# Fitting a minibinder to a Cytophagales SmpA/OmlA domain

Acidic side chains give up favorable contacts with water when a binder covers them, so they need polar partners in return. Aromatic rings tend to prefer close, nonpolar packing. This site on a SmpA/OmlA domain-containing lipoprotein from Cytophagales mixes the two, leaving a helical, 78-residue minibinder to satisfy both at once.

Target sequence: MKNSIILLSVLLTALGCASTKKLSTPLDFNSETGLNNIMRGTTEETILRTLGEPEFIDREWEQTENLKYYNYYSKGVQISVKDKKALCVFLFYKSKKFKKYSGSNNIFPLVRTIEGVKSTFGEPDYFSQSTNKEYGEFPRQEETYISYEQPGISFTFWNGELGDIRFTKNQEDSL

Starting binder: MELTREEIEILLELLEEALEISFRAKQAGLPPSVNKINKIISMLSKLIKGSDKMTKKDRMRLEHARHKANVRENRFDD

Co-folded model of the target and the binder:
């Protein structure tokens, strides 16, 4: 008996693929509501409907942690997915694989610098500075990591330049 | 299982080191080793997260370690 729901889901998926262009909707990040309303807790189906097919799915952690990463290299966006829901939203500003995120961002350009982050969000809940040693082809780099429990946002700087923003605010706060 | 404060600190240090070893194994092209080490990382994470003595700072340290491991690969060509 299973089966109207499964069949309907397959049909809806097929109809979606056949009739849906990739979204051309401008990307808009808001530090309260996420990327085009994608935030922690957003369903995998909504992620795919909003952003389209990822360019690559990183499944390294899928078997052991039920965790995968949807990589949108050309958008500068990554969404981690755990248990079929968004866990983290990443915006990349300095990356070899991800193009620089160029959508709207309500806290940019203020967060372009470490001082700007601290001016915007105050004293960090977690702060770390470290130096990655040169390893093979990977150059020596300094990391500064700054994290805030509210609104659920973290910043990684490489050699003083913003590398990525990680957004973790829980969708439950929006209900 | 209840963990002591000292055990949590040791396990966090082990997790951070295991993430470094996994990265180096991945760069060396050793998929079976990466898979085994990643299972250990997952077991350590689960054990630490299950502790009632884990502080907010411990949780954020764990999140940083996992985040750094994730984005580090995306900064370097394969």
């Amino acid at each position: 008996m299973k089966n109207s729901i499964i069949l309907l889901s397959v049909l809806l998926t097929a109809l979606g693929c056949a009739s849906t262009k990739k979204l051309s909707t401008p990307l808009d990040f808001n530090s309260e509501t996420g990327l085009n309303n994608i935030m922690r807790g957003t369903t995998e189906e909504t992620i795919l409907r909003t952003l389209g097919e990822p360019e690559f799915i990183d499944r390294e952690w899928e078997q052991t942690e039920n965790l995968k990463y949807y990589n949108y290299y050309s958008k500068g966006v990554q969404i981690s997915v755990k248990d079929k829901k968004a866990l983290c939203v990443f915006l990349f500003y300095k990356s070899k694989k991800f193009k620089k995120y160029s959508g709207s961002n309500n806290i940019f350009p203020l967060v372009r610098t470490i001082e700007g982050v601290k001016s915007t969000f105050g004293e960090p809940d977690y702060f770390s500075q470290s130096t990655n040693k040169e390893y093979g082809e990977f150059p020596r780099q300094e990391e500064t990591y700054i994290s805030y429990e509210q609104p659920g946002i973290s910043f990684t700087f490489w050699n003083g330049e913003l590398g990525d923003i990680r957004f973790t605010k829980n969708q439950e706060d929006s209900l | 299982m209840e963990l002591t404060r000292e055990e949590i600190e040791i396990l966090l240090e082990l997790l951070e080191e295991a993430l470094e070893i996994s990265f180096r194994a991945k760069q060396a092209g050793l998929p079976p080793s990466v898979n085994k080490i990643n299972k250990i990382i997952s077991m350590l994470s689960k054990l630490i997260k299950g502790s009632d003595k884990m502080t907010k700072k411990d949780r954020m340290r764990l999140e940083h370690a996992r985040h750094k491991a994730n984005v580090r690969e995306n900064r370097f060509d394969d």

All structures and effects on binding here were computed, and none was tested at the bench. Each mutant was built on the best design so far, called the parent, and compared with it.

## 1. M60I + E73D

Introducing M60I + E73D brought a large decline in predicted binding. Met60, on the binder's third helix, had lain across the target's Asp125, Tyr126, Ser147, Tyr148 and Glu149. Ile60 reached only Tyr126, and the whole binder shifted. A shorter, branched side chain may have been unable to span this patch, though E73D, at a position with little target contact, could also have contributed.

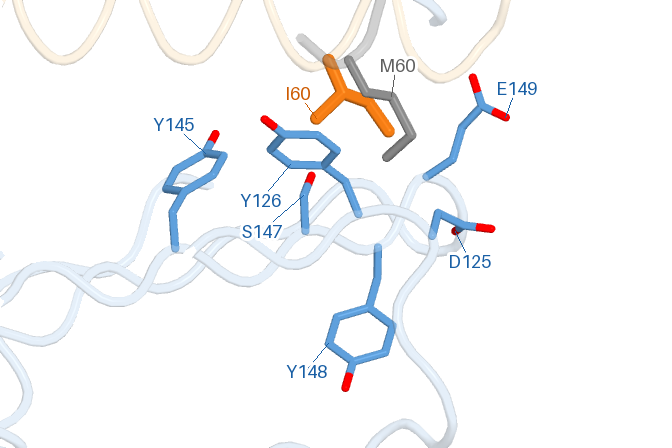
M60I near target Asp125, Tyr126 and Glu149, with the old side chain gray, the new one orange and target residues blue. In every panel, a dashed line is a polar contact in that particular model; a bond that most other predictions lack is treated as absent in the text.

## 2. F23Y + K39R + R66D

The modeled grip of F23Y + K39R + R66D on the target loosened. Binder positions 23 and 39 were marginal contacts before and offered no more afterward. The binder's Arg66, however, had formed a salt bridge with target Glu65. Aspartate removed it and put a negative charge in its place, a plausible cost beside an acidic helix.

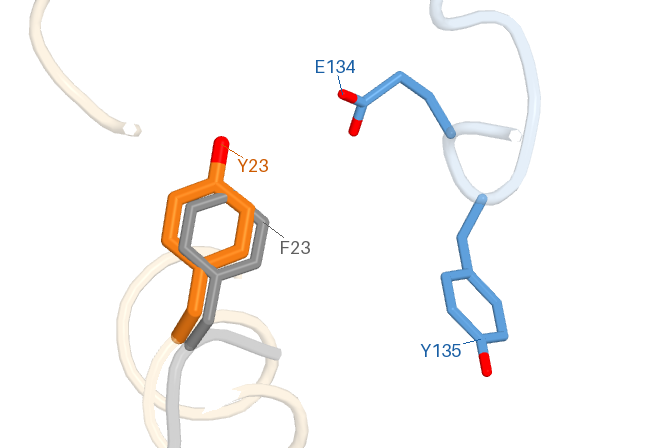
F23Y beside target Glu134 and Tyr135.

## 3. M60L + V71I

M60L + V71I was predicted to lose much of the parent's affinity. The binder's Ile71 packed against target Phe90 and Phe92 just as valine had, but Leu60 held only Asp125 and Tyr126 of the target patch that methionine covered. The binder shifted again, suggesting that being hydrophobic was not enough at position 60.

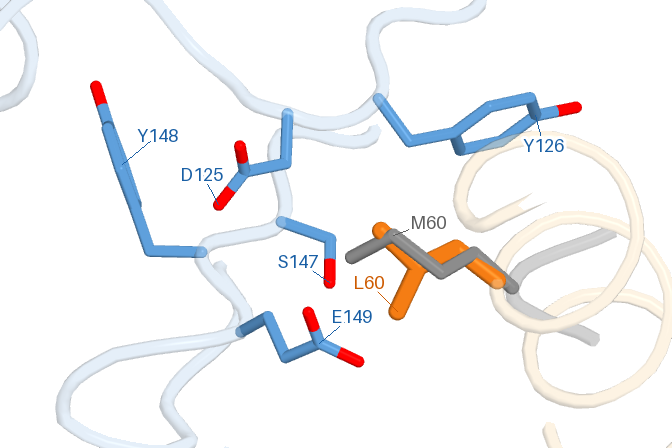
M60L with target Asp125, Tyr126, Ser147, Tyr148 and Glu149.

## 4. K56V + R75Q

For K56V + R75Q, the computed verdict was severe impairment. Lys56, on the binder's third helix, had formed salt bridges with target Asp125 and Glu149, whereas uncharged valine merely rested against Glu149. The binder's Gln75 kept arginine's contact with target Trp158 and added a hydrogen bond to the Lys94 backbone, making the lost charge at 56 the likelier cause.

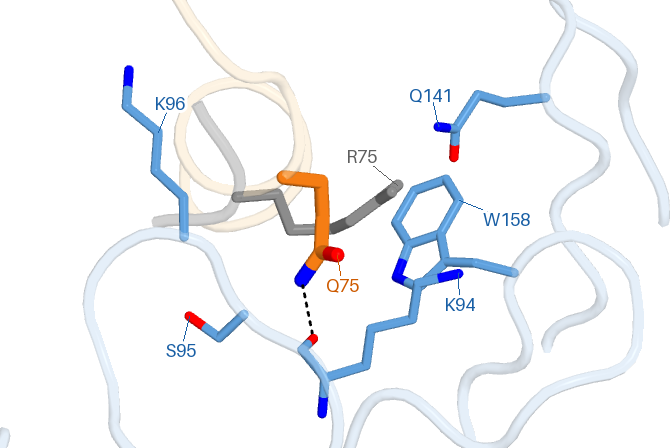
R75Q near target Lys94 and Trp158.

## 5. N38R + K68R + E73D

With N38R + K68R + E73D came a decline in predicted binding. On the binder's second helix, Arg38 turned a hydrogen bond to target Glu60 into a salt bridge. The binder's Arg68 kept its salt bridge to target Glu143 but lost lysine's packing there and its hydrogen bond to Asn132, while Asp73 only grazed target Lys97. No single substitution could be blamed.

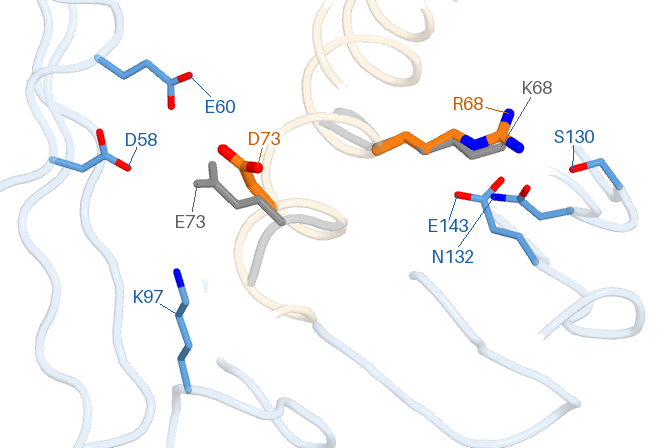
K68R and E73D with target Lys97, Asn132 and Glu143.

## 6. L19I + I41T + K56I

The computed hold of L19I + I41T + K56I loosened sharply. Binder position 19 had no lasting target contact either way. Threonine at 41 gave up isoleucine's packing against target Trp61, and Ile56, like valine earlier, could not form salt bridges with target Asp125 and Glu149. Either loss may have mattered.

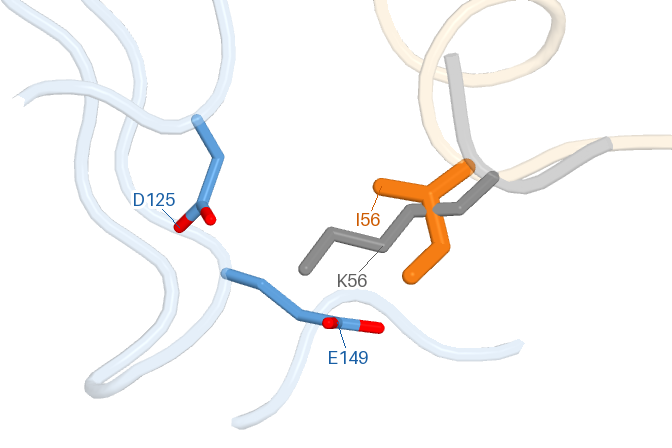
K56I beside target Asp125 and Glu149.

## 7. I37S + M43Q + M60F

I37S + M43Q + M60F was expected to keep roughly the parent's affinity. Binder positions 37 and 43 made no consistent target contact before or after. Phe60 covered the same target residues as methionine, Ser147, Tyr148 and Glu149 included, so its ring apparently supplied the reach that isoleucine and leucine lacked. With no clear gain, the parent stayed.

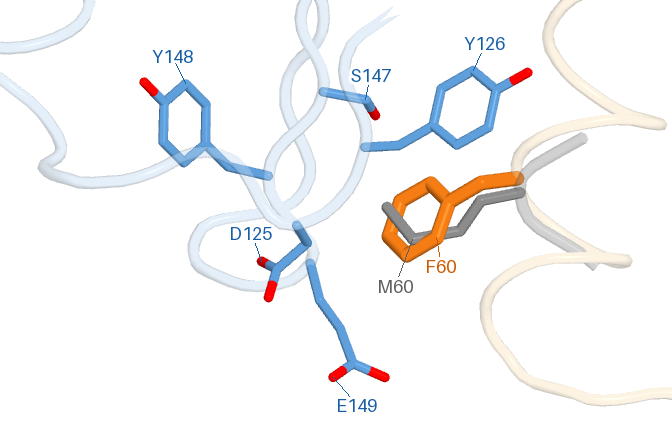
M60F with target Asp125, Tyr126, Ser147, Tyr148 and Glu149.

## 8. S42A + F76Y + D77L

The modeled verdict on S42A + F76Y + D77L was little change. The binder's Ala42 lost serine's hydrogen bonds to target Thr64 and Glu65. In the binder's tail, Tyr76 left the target's Phe138 and Pro139, while Leu77 settled against Glu137. These contacts were either minor or offset one another.

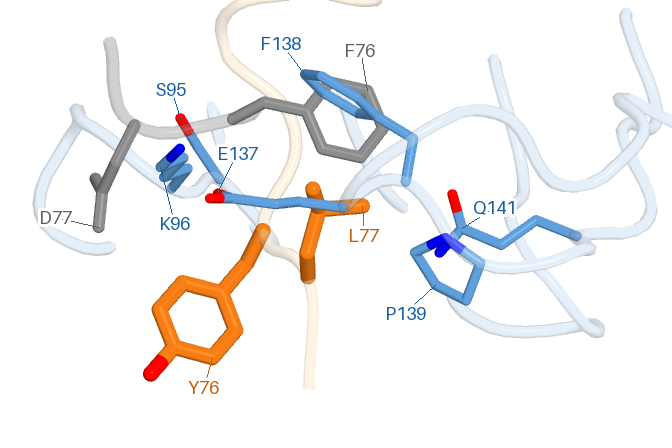
F76Y and D77L near target Glu137, Phe138 and Pro139, with the old binder laid onto the new pose.

## 9. M60Y + E73D + R75M

Introducing M60Y + E73D + R75M produced a steep fall in predicted binding. The binder's Tyr60 hydrogen-bonded to target Glu149 but no longer packed against it or Tyr148. Met75 retained the contact with target Trp158, and Asp73 remained peripheral. Farther off, the binder lost contacts with target Glu60 and Trp61. Tyrosine's hydroxyl may have changed how the binder sat, although its effect was not isolated.

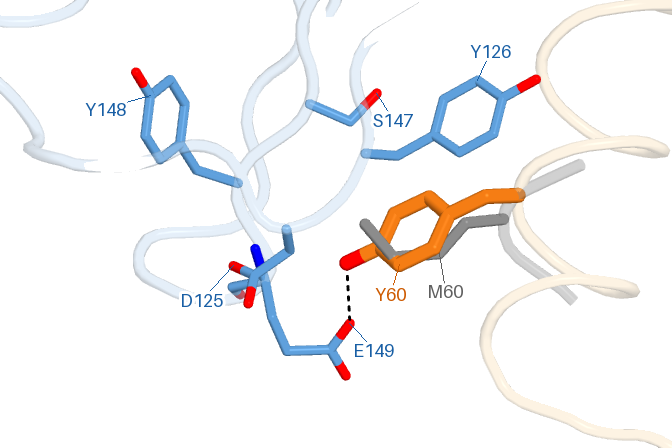
M60Y near target Tyr126, Tyr148 and Glu149.

## 10. S22R + R75M

The modeled grip of S22R + R75M tightened. Ser22, on the binder's first helix, had scarcely reached target Glu60. The longer, positive arginine formed a salt bridge with it and packed against Trp61. At the end of the third helix, the binder's Met75 kept target Trp158, added packing on Gln141 and made a backbone hydrogen bond with Lys96. Either substitution could have helped, and both passed into the new parent.

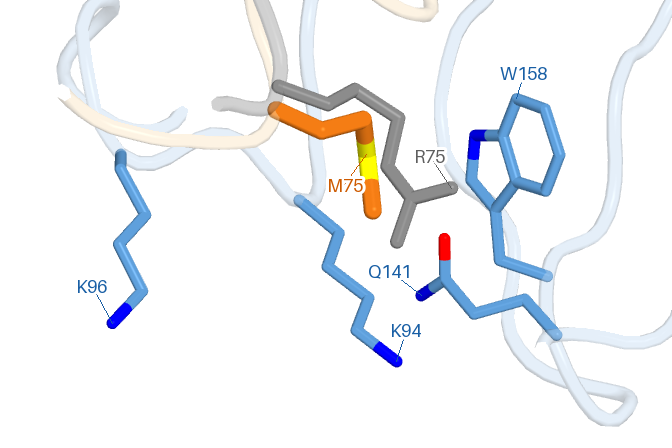
R75M with target Lys96, Gln141 and Trp158.

## 11. R24V + M60K

R24V + M60K was predicted to suffer a large loss of affinity. The binder's Val24 still packed against target Tyr135, but Lys60 only brushed target Ser147, Glu149 and Thr168. Nearby, the binder's Lys56 and Arg59 lost their salt bridges to target Asp125 and Glu149, respectively. Despite its acidic surroundings, position 60 seemed to need nonpolar bulk more than charge.

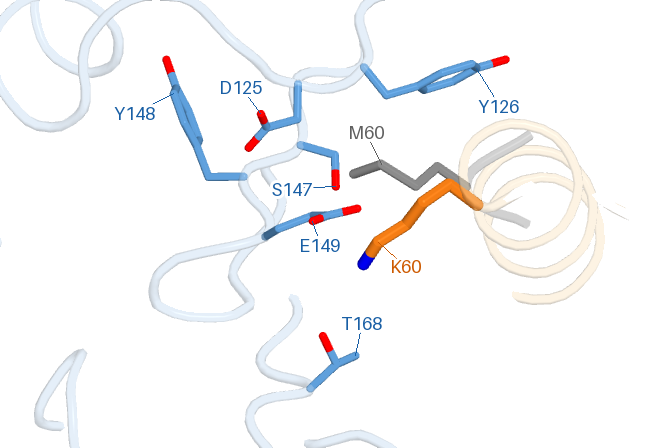
M60K near target Ser147, Glu149 and Thr168.

## 12. F23I + K56H

For F23I + K56H, the predicted result was heavy impairment. In this parent, the binder's Phe23 had packed against target Tyr135 and Phe138, and isoleucine kept only a faint touch on Tyr135. Histidine, shorter than lysine and usually neutral, replaced the salt bridges at binder position 56 with a hydrogen bond to target Glu149. That again pointed to a need for positive charge, though the lost ring may have added to the cost.

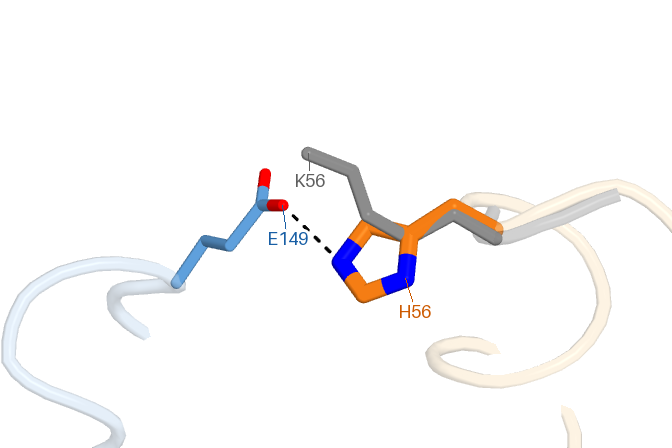
K56H beside target Glu149, with the old binder laid onto the new pose.

## 13. K56R + R66A

Introducing K56R + R66A left computed binding about where it was, and the parent stayed. The binder's Arg56 preserved the salt bridges to target Asp125 and Glu149, as expected of a long cation. Ala66 gave up the bridge to target Glu65 with no evident net penalty. The second mutant's decline may therefore have owed more to the added negative charge, or to the accompanying substitutions, than to losing that bridge.

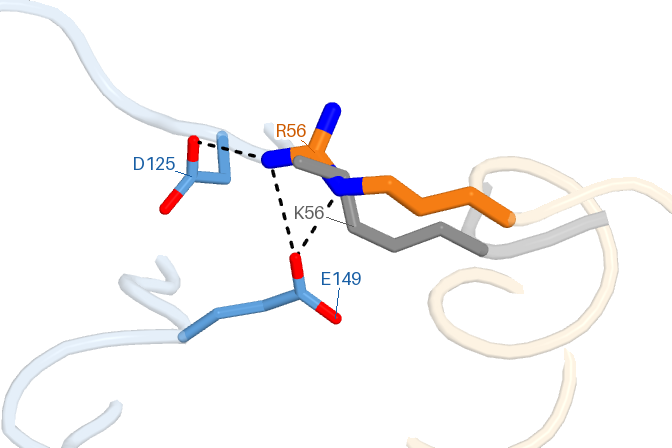
K56R with target Asp125 and Glu149.

## 14. M60L + H67W

The predicted hold of M60L + H67W weakened. The binder's Leu60 again reached only target Asp125 and Tyr126. Its His67 had hydrogen-bonded to target Thr156, Asp164 and Arg166. Tryptophan packed against those residues and Trp158 but lost the hydrogen bonds, perhaps leaving polar groups poorly satisfied. Its effect could not be separated from leucine's.

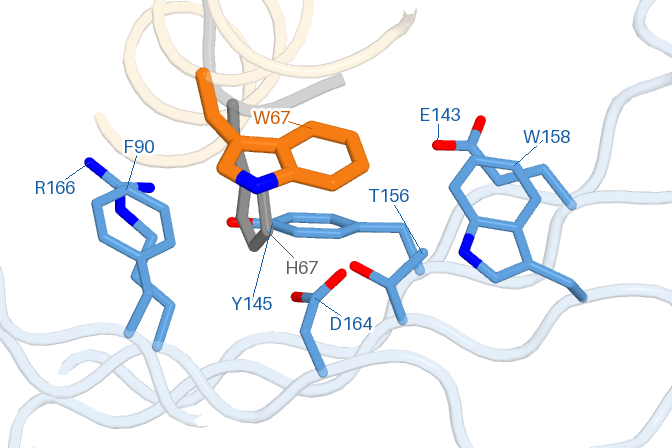
H67W with target Phe90, Thr156, Trp158, Asp164 and Arg166.

## 15. M75I + D77S

M75I + D77S was expected to match the parent's affinity, roughly, and was not carried forward. The binder's Ile75 packed against target Gln141 and Trp158 as methionine had, though without the backbone hydrogen bond to Lys96. Binder position 77 traded one glancing contact for another. This end of the helix seemed tolerant of side-chain shape.

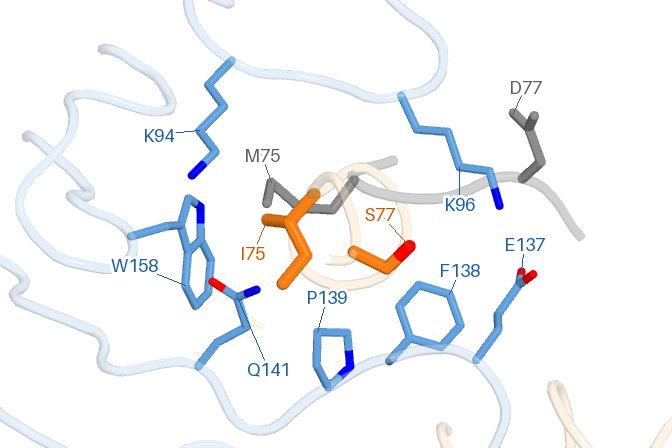
M75I and D77S near target Lys96, Pro139, Gln141 and Trp158.

## 16. Q27L + K68R + N74Q

The computed verdict on Q27L + K68R + N74Q was improvement, and all three were kept. The binder's longer Gln74 retained asparagine's contacts while adding packing on target Phe92 and a backbone hydrogen bond with Lys97. Leu27 kept target Tyr135 but left Phe138. Arg68 held target Glu143 and lost hydrogen bonds to Ser130 and Asn132, while the binder's Arg72 picked up Asn132 and Phe138. Gln74 offered the most direct explanation, but was never tested alone.

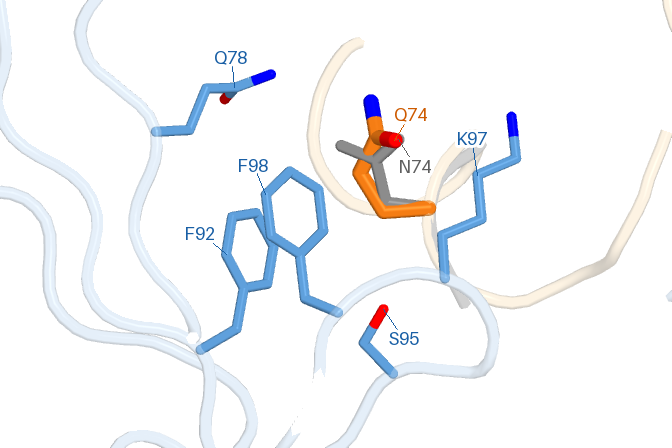
N74Q with target Phe92, Ser95, Lys97 and Phe98.

## The final design

The best design carried S22R + Q27L + K68R + N74Q + R75M. It was predicted to bind far better than the starting binder, with a confidently modeled interface.

Final binder: MELTREEIEILLELLEEALEIRFRAKLAGLPPSVNKINKIISMLSKLIKGSDKMTKKDRMRLEHARHRANVREQMFDD

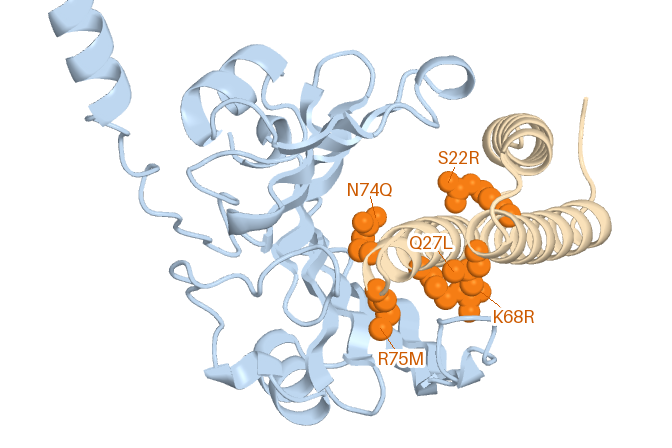
The final complex, with the target pale blue, the binder pale orange and side chains that differ from the start as orange spheres.

## What this target wants

The predictions favored long, positive side chains facing the target's acids: lysine or arginine at binder position 56, alongside Arg59, for the Asp125 and Glu149 patch, and Arg22 with Lys26 for Glu60. At binder position 60, they favored methionine or phenylalanine lying against target Tyr126 and its neighbors.

Farther along the third helix, the favored design kept His64 and a cation at 68 for target Glu143, and His67 for the polar cluster around Asp164. The binder's Val71, Gln74 and Met75 packed against the aromatic surface of target Phe90, Phe92, Phe98 and Trp158, with isoleucine also tolerated at 75. On the second helix, Ile41 covered target Trp61.

The predictions argued most consistently against short, uncharged residues at binder position 56 and against isoleucine, leucine, tyrosine or lysine at 60. Aspartate at 66 or 73 and tryptophan at 67 appeared only in mutants with weaker predicted binding. Because substitutions always came in combination, each of these preferences remains an inference.